# Tuning an antibody Fv against an HMA domain

The target is an HMA domain-containing protein from Neisseriaceae: MSQSKMTITGLSNKADADKVAENTASVVGVKFVNVNYEQGFAIITHGDDFDAEAFKAAVNNLGFTAA

The starting Fv, with heavy chain (HC) and light chain (LC) each numbered sequentially: VH: EVKLQESGAELVKPGASVKLSCKASGYIDDFFIIDWVKQRPGQGLEWIGNILFKFRVTNYNEKFKNKATLTVDTSSSTAYMQLSSLTSDDSAVYYCARDPAGVDDSDDDDSDFWGQGTSVTVSS VL: DIVMTQSQKFMSTSVGDRVSITCKASQNGAKYMSWYQQKPGKSPKPLIYWGKKRHTGVPDRFTGSRSGTDFTLTISNVQSEDLADYFCEQLQYGKFTFGAGTKLELK

This is the structural model for those sequences.
């Protein structure tokens, strides 16, 4: 189990952070997602099978930009 | 197995600051997270905030964001909480606890999740 | 902000009984529920984390369950050492919320 940090641009408020967390929780390998909309990042607690590209795609599909 | 050892009791004056420590001993994973919790006598538990050791990312309860400052020294595996501008309302026992989000299903469940608590008394 | 409500502040029971302590989240999305036991003068001890996993050394008479936003700690065959305060905790979006606690007392 590890943690990864991803920059997310386009977050404006708590509702945006909630939307990201809700829509990324089912990505393969994701155990927990901490989204900080004020500083524009997510911390992902995940297993070794974490699909980082699927995570980024889920964020991008919501209209935000994950890096 | 992880054990949490908190610093000793504090007697402090109103308006002062205090810095509490929580030393983690044993194997510390990259995903280690420490929560800080306040409990006044006869009261329930109030979450203050947490700190993620790897990235030093902090999350605060809005009530405490101007009261508490959380830091970590990863070389000594020690988390710190500074409480500022102390008043009698800050008199409480303060716990550090290992966050369940930072616990692997395959981890040794014999680990201590909570420290023994640090009593802070603000003299009046 | 998420509010965790334990509507029962006190529950009376007898040894051998089955009791259920409930905790209600104000919003959906809570899959990271934990339960803690606290005895007077002691630190809280984890019972259940991730909604269902018993911590090591916790007897199998303690079980956690969920229905929507309702979370339940069930203690079957209550023993005298189970008389304590019980707190739920829910993690959402990097923030934690505790219930106010339920005190389990012997009749």
């Amino acid at each position: 189990m590890s943690q990864s940090k991803m920059t997310i641009t386009g977050l404006s408020n708590k509702a945006d952070a909630d939307k990201v967390a809700e829509n990324t929780a089912s990505v393969v390998g994701v155990k927990f997602v901490n989204v900080n909309y004020e500083q524009g990042f997510a911390i992902i607690t995940h297993g070794d099978d974490f699909d980082a590209e699927a995570f980024k795609a889920a964020v991008n599909n919501l209209g935000f930009t994950a890096a | 197995e992880v054990k949490l050892q908190e610093s000793g009791a504090e007697l402090v004056k109103p308006g002062a600051s205090v810095k509490l420590s929580c030393k983690a001993s044993g194997y510390i994973d990259d995903f280690f997270i420490i929560d800080w919790v306040k409990q006044r006598p006869g009261q329930g538990l109030e979450w203050i905030g947490n700190i993620l050791f790897k990235f030093r990312v902090t999350n605060y309860n809005e009530k405490f964001k101007n009261k508490a400052t959380l830091t970590v020294d990863t070389s000594s595996s020690t988390a710190y909480m500074q409480l500022s501008s102390l008043t009698s309302d800050d008199s409480a026992v303060y716990y550090c606890a290992r966050d369940p989000a930072g616990v692997d299903d395959s981890d040794d469940d014999d680990s201590d999740f909570w420290g023994q608590g640090t009593s802070v008394t603000v003299s009046s | 902000d998420i509010v965790m409500t334990q509507s029962q502040k006190f529950m009376s029971t007898s040894v051998g009984d089955r009791v259920s302590i409930t905790c209600k989240a104000s919003q959906n999305g809570a899959k990271y529920m934990s339960w803690y036991q606290q005895k007077p003068g002691k630190s809280p001890k984890p019972l259940i984390y991730w909604g269902k996993k018993r911590h090591t050394g916790v007897p199998d008479r303690f079980t956690g369950s969920r229905s929507g936003t309702d979370f339940t700690l069930t203690i079957s065959n209550v023993q005298s050492e189970d008389l304590a305060d019980y707190f739920c905790e829910q993690l959402q979006y990097g923030k934690f919320t505790f219930g106010a606690g339920t005190k389990l007392e012997l009749k």

All structures and binding changes described here are computed predictions, not measurements.

## 1. HC alanine 101 to isoleucine

Mutating HC alanine 101 to isoleucine, in CDR-H3, is expected to hurt binding. The alanine methyl rests against target Phe32, but the variant cannot be placed reliably on the target, so its contacts are unknown. The branched side chain may be hard to accommodate in this particular setting. The starting design remains the template, the best design so far on which each variant is built.

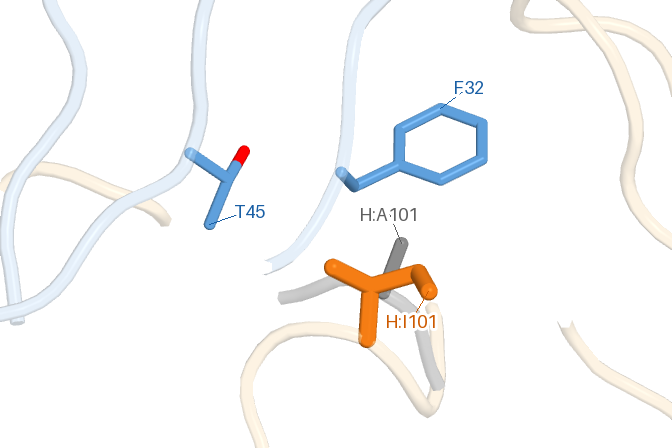
HC alanine 101 to isoleucine, overlaid on the template's pose near target Phe32 and Thr45, with the old side chain gray, the new one orange and target residues blue. Only one of the repeated predictions is pictured each time, with dashes for its possible hydrogen bonds; the text follows the consensus of the predictions, so the two can differ.

## 2. HC glycine 102 to serine

Changing HC glycine 102 to serine leaves the modelled interface about as good as before. Either residue only grazes target Met1, so this CDR-H3 position seems to accept a small side chain without profiting from it. The template keeps glycine.

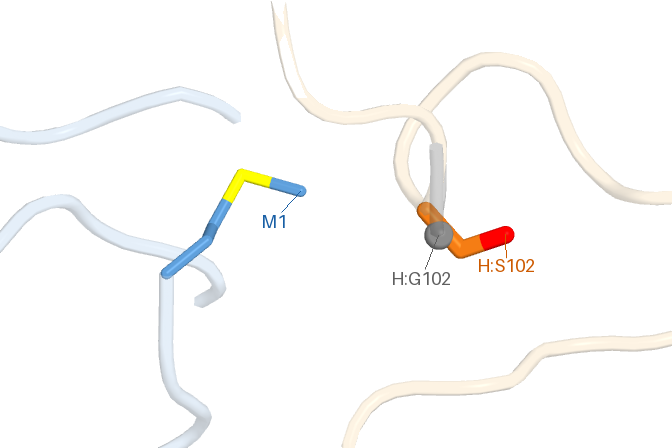
HC glycine 102 to serine, beside target Met1.

## 3. HC phenylalanine 55 to serine

With HC phenylalanine 55 to serine, in CDR-H2, the modelled interface deteriorates. The ring lies across the target's strand residues Gln3, Ser4, Lys5 and Ile43. There is no dependable pose for the variant, but a short polar side chain presumably cannot cover that surface. Phenylalanine stays.

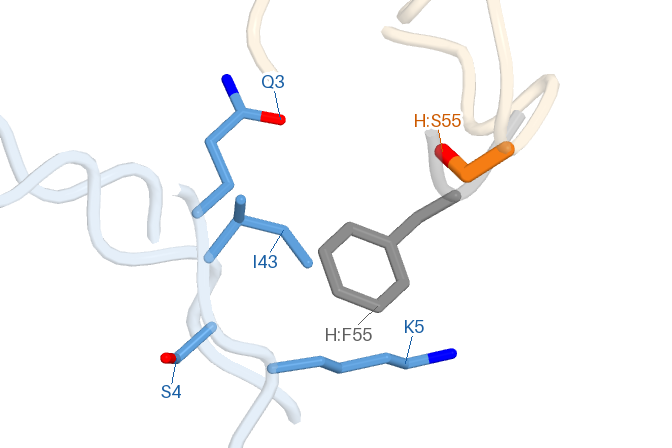
HC phenylalanine 55 to serine, overlaid on the template's pose, with target Gln3, Ser4, Lys5 and Ile43.

## 4. Mutations at HC 31, 52 and 101

This variant combines HC phenylalanine 31 to glutamine, leucine 52 to asparagine and alanine 101 to proline, and the modelled interface deteriorates sharply. In the template, HC Phe31 leans on target Met1 and Gln3, HC Leu52 on target Ile43, and HC Ala101 on target Phe32.

The variant's placement is uncertain. Amides may be poor substitutes for the nonpolar contacts, and proline could distort CDR-H3, but the loss cannot be assigned to any one mutation. None is kept.

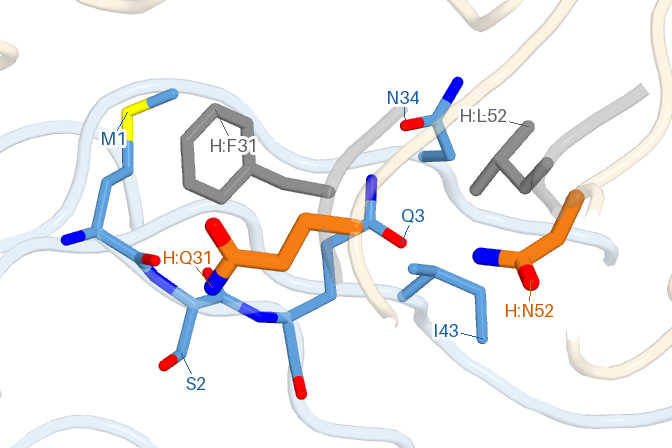
HC phenylalanine 31 to glutamine and leucine 52 to asparagine, overlaid on the template's pose, with target Met1, Ser2, Gln3, Asn34 and Ile43.

## 5. HC phenylalanine 55 to leucine

HC phenylalanine 55 to leucine is expected to hurt and is set aside. Again the variant has no trustworthy pose. Since leucine preserves nonpolar character and still falls short, the stretch from target Gln3 to Lys5, together with Ile43, probably favors the breadth of a flat ring.

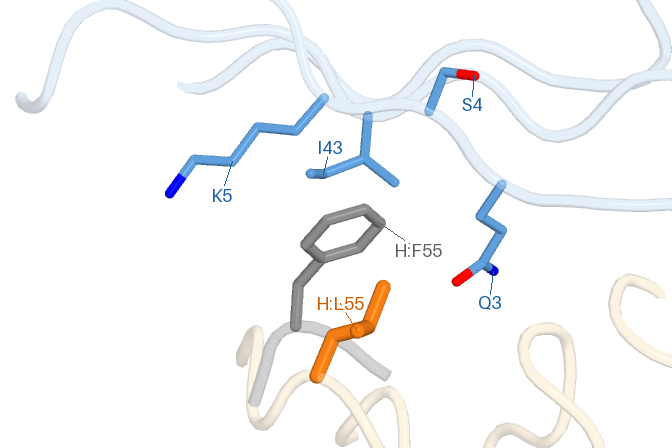
HC phenylalanine 55 to leucine, overlaid on the template's pose, with target Gln3, Ser4, Lys5 and Ile43.

## 6. HC aspartate 105 to tyrosine

Mutating HC aspartate 105 to tyrosine, in CDR-H3, makes little difference to predicted binding. The aspartate only skims target Lys31 in this template, and the tyrosine finds no lasting partner. LC Trp50 also loses its contact with target Lys31, with no evident net cost. The template is unchanged.

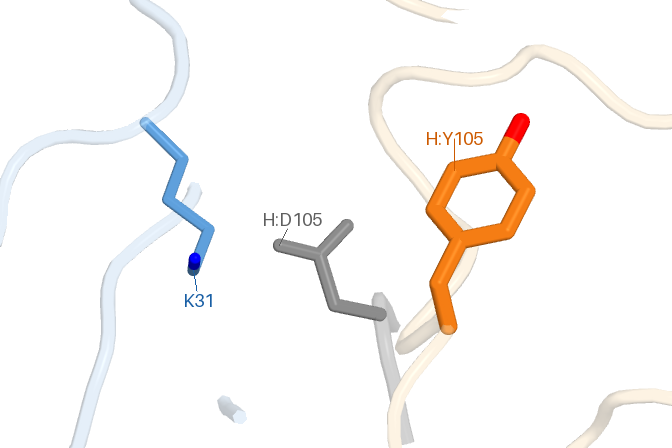
HC aspartate 105 to tyrosine, near target Lys31.

## 7. LC tyrosine 32 to phenylalanine

LC tyrosine 32 to phenylalanine, in CDR-L1, is predicted to be roughly neutral. The ring still lies against target Lys31, but the hydrogen bond to that residue's backbone disappears, as does the contact with target Phe32. Elsewhere HC Asn59 gains a hydrogen bond to target Asn34, which may offset the loss. Tyrosine is retained.

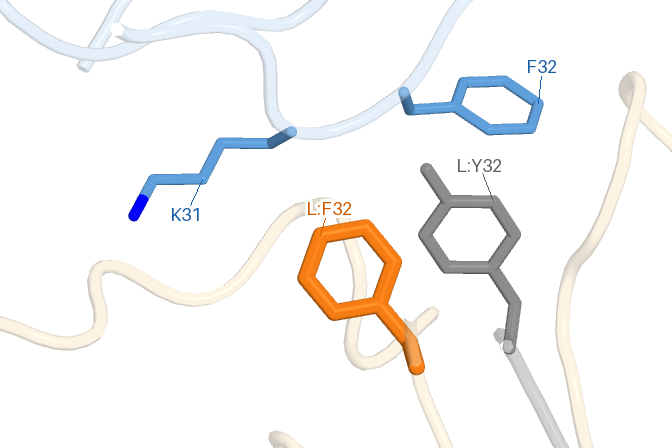
LC tyrosine 32 to phenylalanine, with target Lys31 and Phe32.

## 8. LC glutamine 92 to phenylalanine

With LC glutamine 92 to phenylalanine, in CDR-L3, the modelled interface improves. Neither side chain holds a persistent contact with the target, so the contacts do not explain the gain. An effect on the loop's conformation is possible. This variant becomes the template.

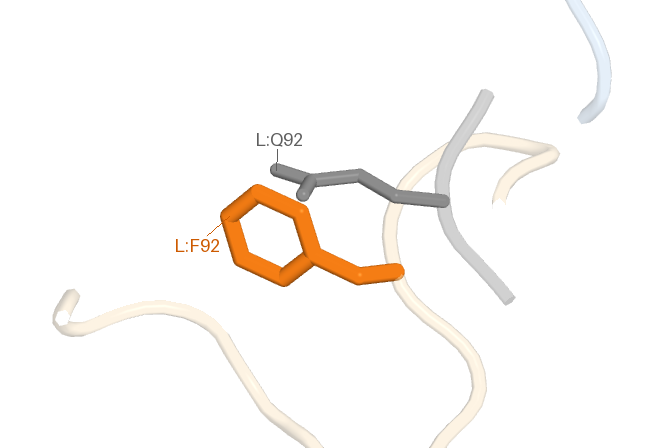
LC glutamine 92 to phenylalanine, with no target residue close enough to be drawn.

## 9. HC asparagine 59 to threonine

Changing HC asparagine 59 to threonine, in CDR-H2, is expected to hurt. In the current template the asparagine hydrogen-bonds to target Asn34, while the variant cannot be positioned with confidence. Threonine is also polar, but its hydroxyl sits closer to the backbone and may not reach that partner. Asparagine stays.

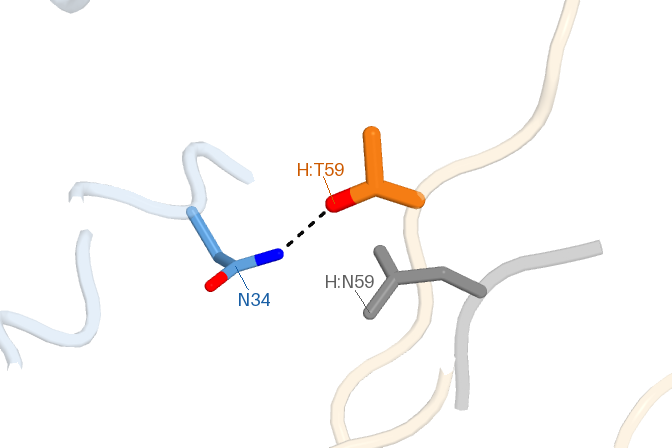
HC asparagine 59 to threonine, with target Asn34.

## 10. Mutations at HC 31, HC 33 and LC 93

Together, HC phenylalanine 31 to serine, HC isoleucine 33 to valine and LC tyrosine 93 to serine leave predicted binding about level. In CDR-H1, HC Ser31 keeps the contacts with target Met1 and Ser2 but gives up Gln3, which HC residue 33 only brushes in either form. LC Ser93 trades the tyrosine's packing against target Ala21 and Glu22 for glancing contacts around target Asp18 and the strand from Phe32 to Val35.

Meanwhile LC Tyr32 gains packing and a hydrogen bond at target Lys31, LC Phe92 meets target Asp18, and HC Asp104 leaves target Met1. Gains and losses may simply cancel, and the variant is not carried forward.

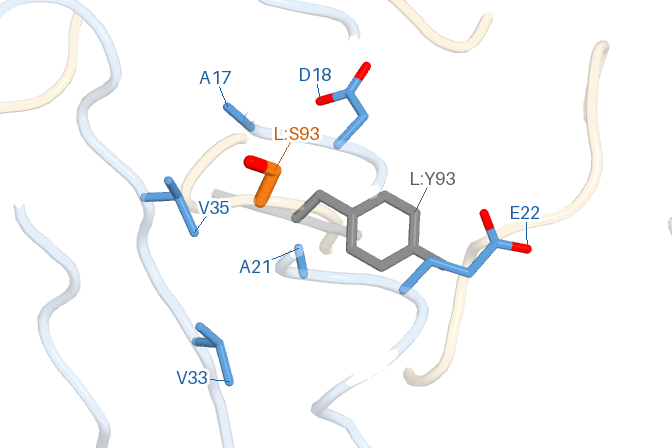
LC tyrosine 93 to serine, with target Ala17, Asp18, Ala21, Glu22, Val33 and Val35.

## 11. Mutations at HC 52, LC 93 and LC 94

Here HC leucine 52 to tyrosine joins LC tyrosine 93 to serine and LC glycine 94 to serine, and the modelled interface improves greatly. Where the leucine reaches only target Ile43, HC Tyr52 also spans target Gln3 and Asn34. A ring with a polar tip plausibly suits this mix of aliphatic and amide side chains.

LC Ser93 again exchanges the tyrosine's packing for light contacts, and LC Ser94 skims target Phe32 and Asn34 where glycine skims Phe32 and Val33. Hydrogen bonds also appear between the HC Phe31 backbone and target Gln3, and between LC Tyr32 and the target Lys31 backbone. No mutation is tested alone, so the credit belongs to the set, and all three enter the template.

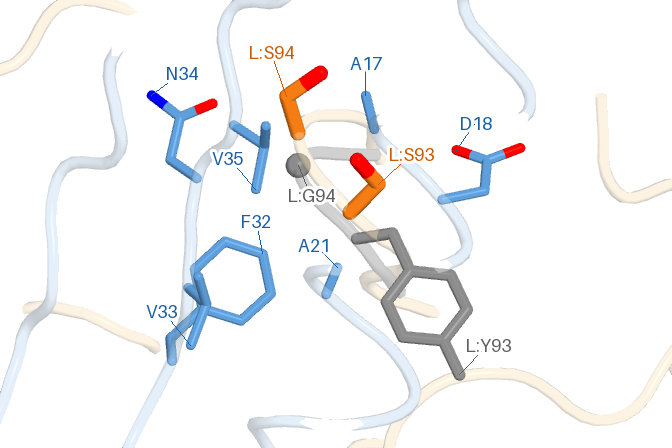
LC tyrosine 93 to serine and glycine 94 to serine, with target Ala17, Asp18, Ala21 and Phe32 through Val35.

## 12. LC serine 93 to asparagine

LC serine 93 to asparagine is expected neither to help nor to hurt appreciably. In place of serine's faint contacts, the amide hydrogen-bonds to target Asp18 and the Val35 backbone and rests on target Ala21. These bonds may only repay the cost of stripping water from the polar groups. Serine remains.

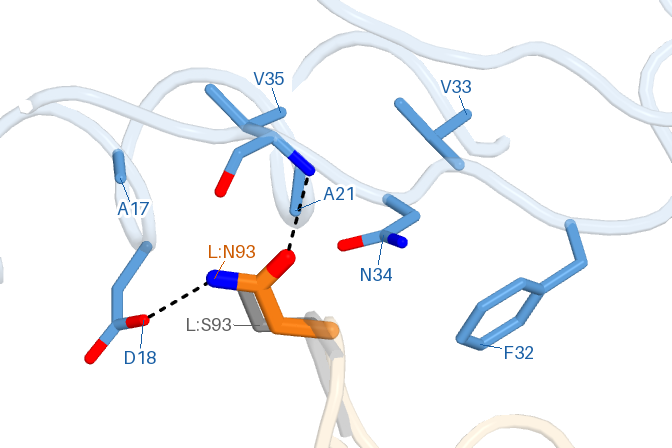
LC serine 93 to asparagine, with target Ala17, Asp18, Ala21 and Phe32 through Val35.

## 13. HC alanine 101 to isoleucine

On the present template, HC alanine 101 to isoleucine is expected to help, and it is carried forward. Isoleucine keeps the contact with target Phe32, extends to target Thr45, and hydrogen-bonds through its backbone to target Lys31. LC Ser94 gains a hydrogen bond to target Asn34, while HC Phe31 loses touch with target Ser2.

The same mutation is unfavorable in variant 1, so size alone cannot decide the matter. The mutations accepted in between probably seat the Fv so that the larger side chain can be used.

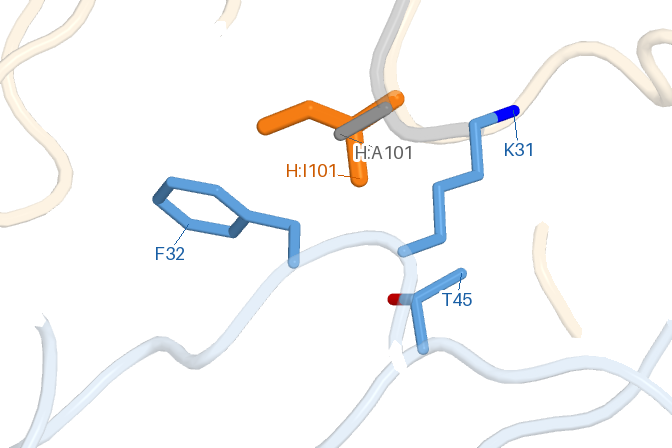
HC alanine 101 to isoleucine, with target Lys31, Phe32 and Thr45.

## 14. Mutations at HC 101, HC 103 and LC 31

After HC isoleucine 101 to valine, HC valine 103 to threonine and LC lysine 31 to glutamate, the modelled interface holds about steady. HC Val101 still reaches target Phe32 and Thr45, and both HC positions keep their hydrogen bonds to target Lys31, understandably, since these come from the backbone.

LC Lys31 only grazes target Ala25 and Lys31, and the glutamate makes no stable contact. Target Lys31 also loses a hydrogen bond to the HC Pro100 backbone and a salt bridge to HC Asp105, without a clear net penalty. The template stands.

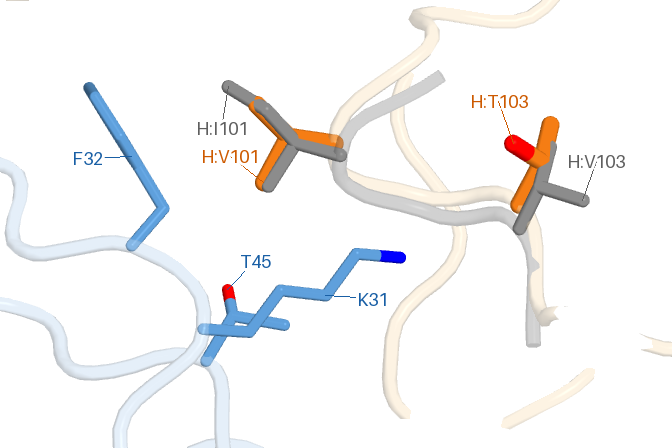
HC isoleucine 101 to valine and valine 103 to threonine, with target Lys31, Phe32 and Thr45.

## 15. LC phenylalanine 92 to asparagine

Mutating LC phenylalanine 92 to asparagine hardly shifts predicted binding. The ring makes only fleeting contact with the target's helical residues Lys14, Asp18 and Glu22, and asparagine with Lys14 and Asp18. The hydrogen bond from LC Ser94 to target Asn34 is lost. Phenylalanine stays, although in this template the position apparently does not require an aromatic residue.

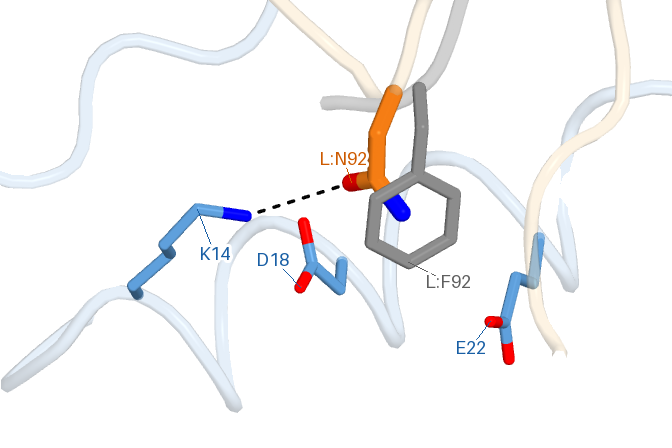
LC phenylalanine 92 to asparagine, with target Lys14, Asp18 and Glu22.

## 16. Mutations at HC 31, HC 55 and LC 94

When HC phenylalanine 31 to isoleucine, HC phenylalanine 55 to leucine and LC serine 94 to aspartate are combined, the modelled interface deteriorates. HC Ile31 covers target Met1 through Gln3 but lacks the backbone hydrogen bond to Gln3. HC Leu55 retains only target Ile43. LC Asp94 forms a salt bridge with target Lys14 in place of serine's contacts with target Phe32 and Asn34.

HC Asn59 gains a hydrogen bond to target Asn34, but HC Lys54 releases the target Gln3 backbone, and HC Pro100 and Asp105 lose their bonds to target Lys31. The shrunken footprint at HC 55 agrees with variant 5, though the other mutations may contribute. None is adopted.

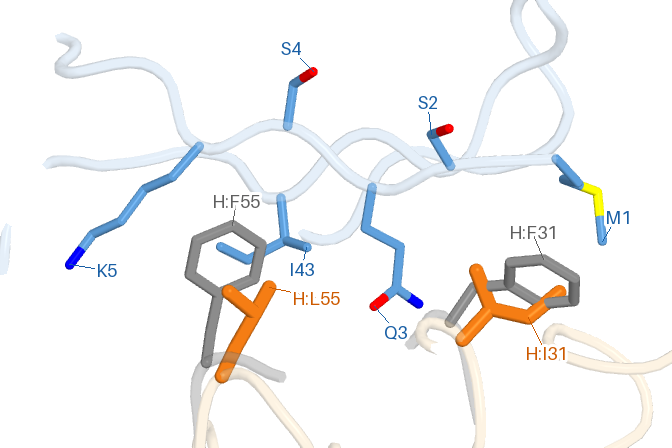
HC phenylalanine 31 to isoleucine and phenylalanine 55 to leucine, with target Met1 through Lys5 and Ile43.

## The final design and what the target favors

The best design is variant 13, with a confidently modelled interface that is greatly improved over the start. It carries HC leucine 52 to tyrosine and alanine 101 to isoleucine, plus LC glutamine 92 to phenylalanine, tyrosine 93 to serine and glycine 94 to serine.

Its sequence is: VH: EVKLQESGAELVKPGASVKLSCKASGYIDDFFIIDWVKQRPGQGLEWIGNIYFKFRVTNYNEKFKNKATLTVDTSSSTAYMQLSSLTSDDSAVYYCARDPIGVDDSDDDDSDFWGQGTSVTVSS VL: DIVMTQSQKFMSTSVGDRVSITCKASQNGAKYMSWYQQKPGKSPKPLIYWGKKRHTGVPDRFTGSRSGTDFTLTISNVQSEDLADYFCEQLFSSKFTFGAGTKLELK

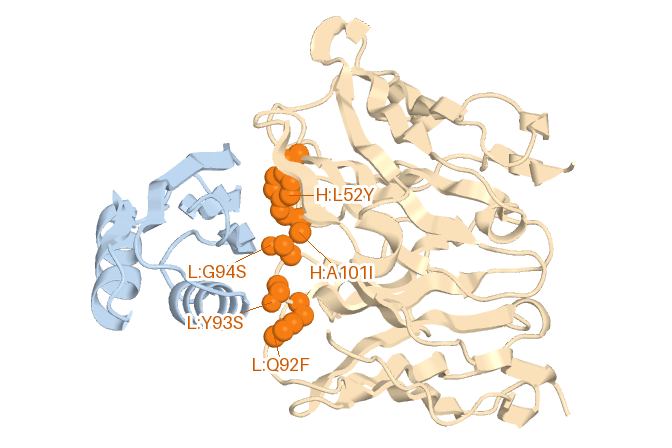
The whole final complex, with the target pale blue, the binder pale orange and side chains that differ from the start as orange spheres.

The predictions favor broad side chains laid across the target's strands. Phenylalanine at HC 55 has the clearest support, and it works beside HC Tyr52 and Val57 to cover the surface around target Gln3, Phe41 and Ile43. Target Phe32 is surrounded by LC Tyr32, Leu91 and Ser94 and by HC 101, where a branched aliphatic residue is favored once the other mutations are present.

Polar contacts complete the modelled site. Target Lys31 engages the CDR-H3 backbone at HC 100, 101 and 103, along with HC Asp105 and LC Tyr32, though not all these bonds appear essential. Target Gln3 bonds with HC Lys54 and the HC Phe31 backbone. Small polar residues at LC 93 and 94 suit target Asp18 and Asn34, and asparagine is preferred to threonine at HC 59.

The predictions argue against shrinking HC 55, and against combining amides at HC 31 and 52 with proline at HC 101. They also give little reason to keep a mutation merely because it adds a hydrogen bond or salt bridge, and good reason to retest one after the template has changed.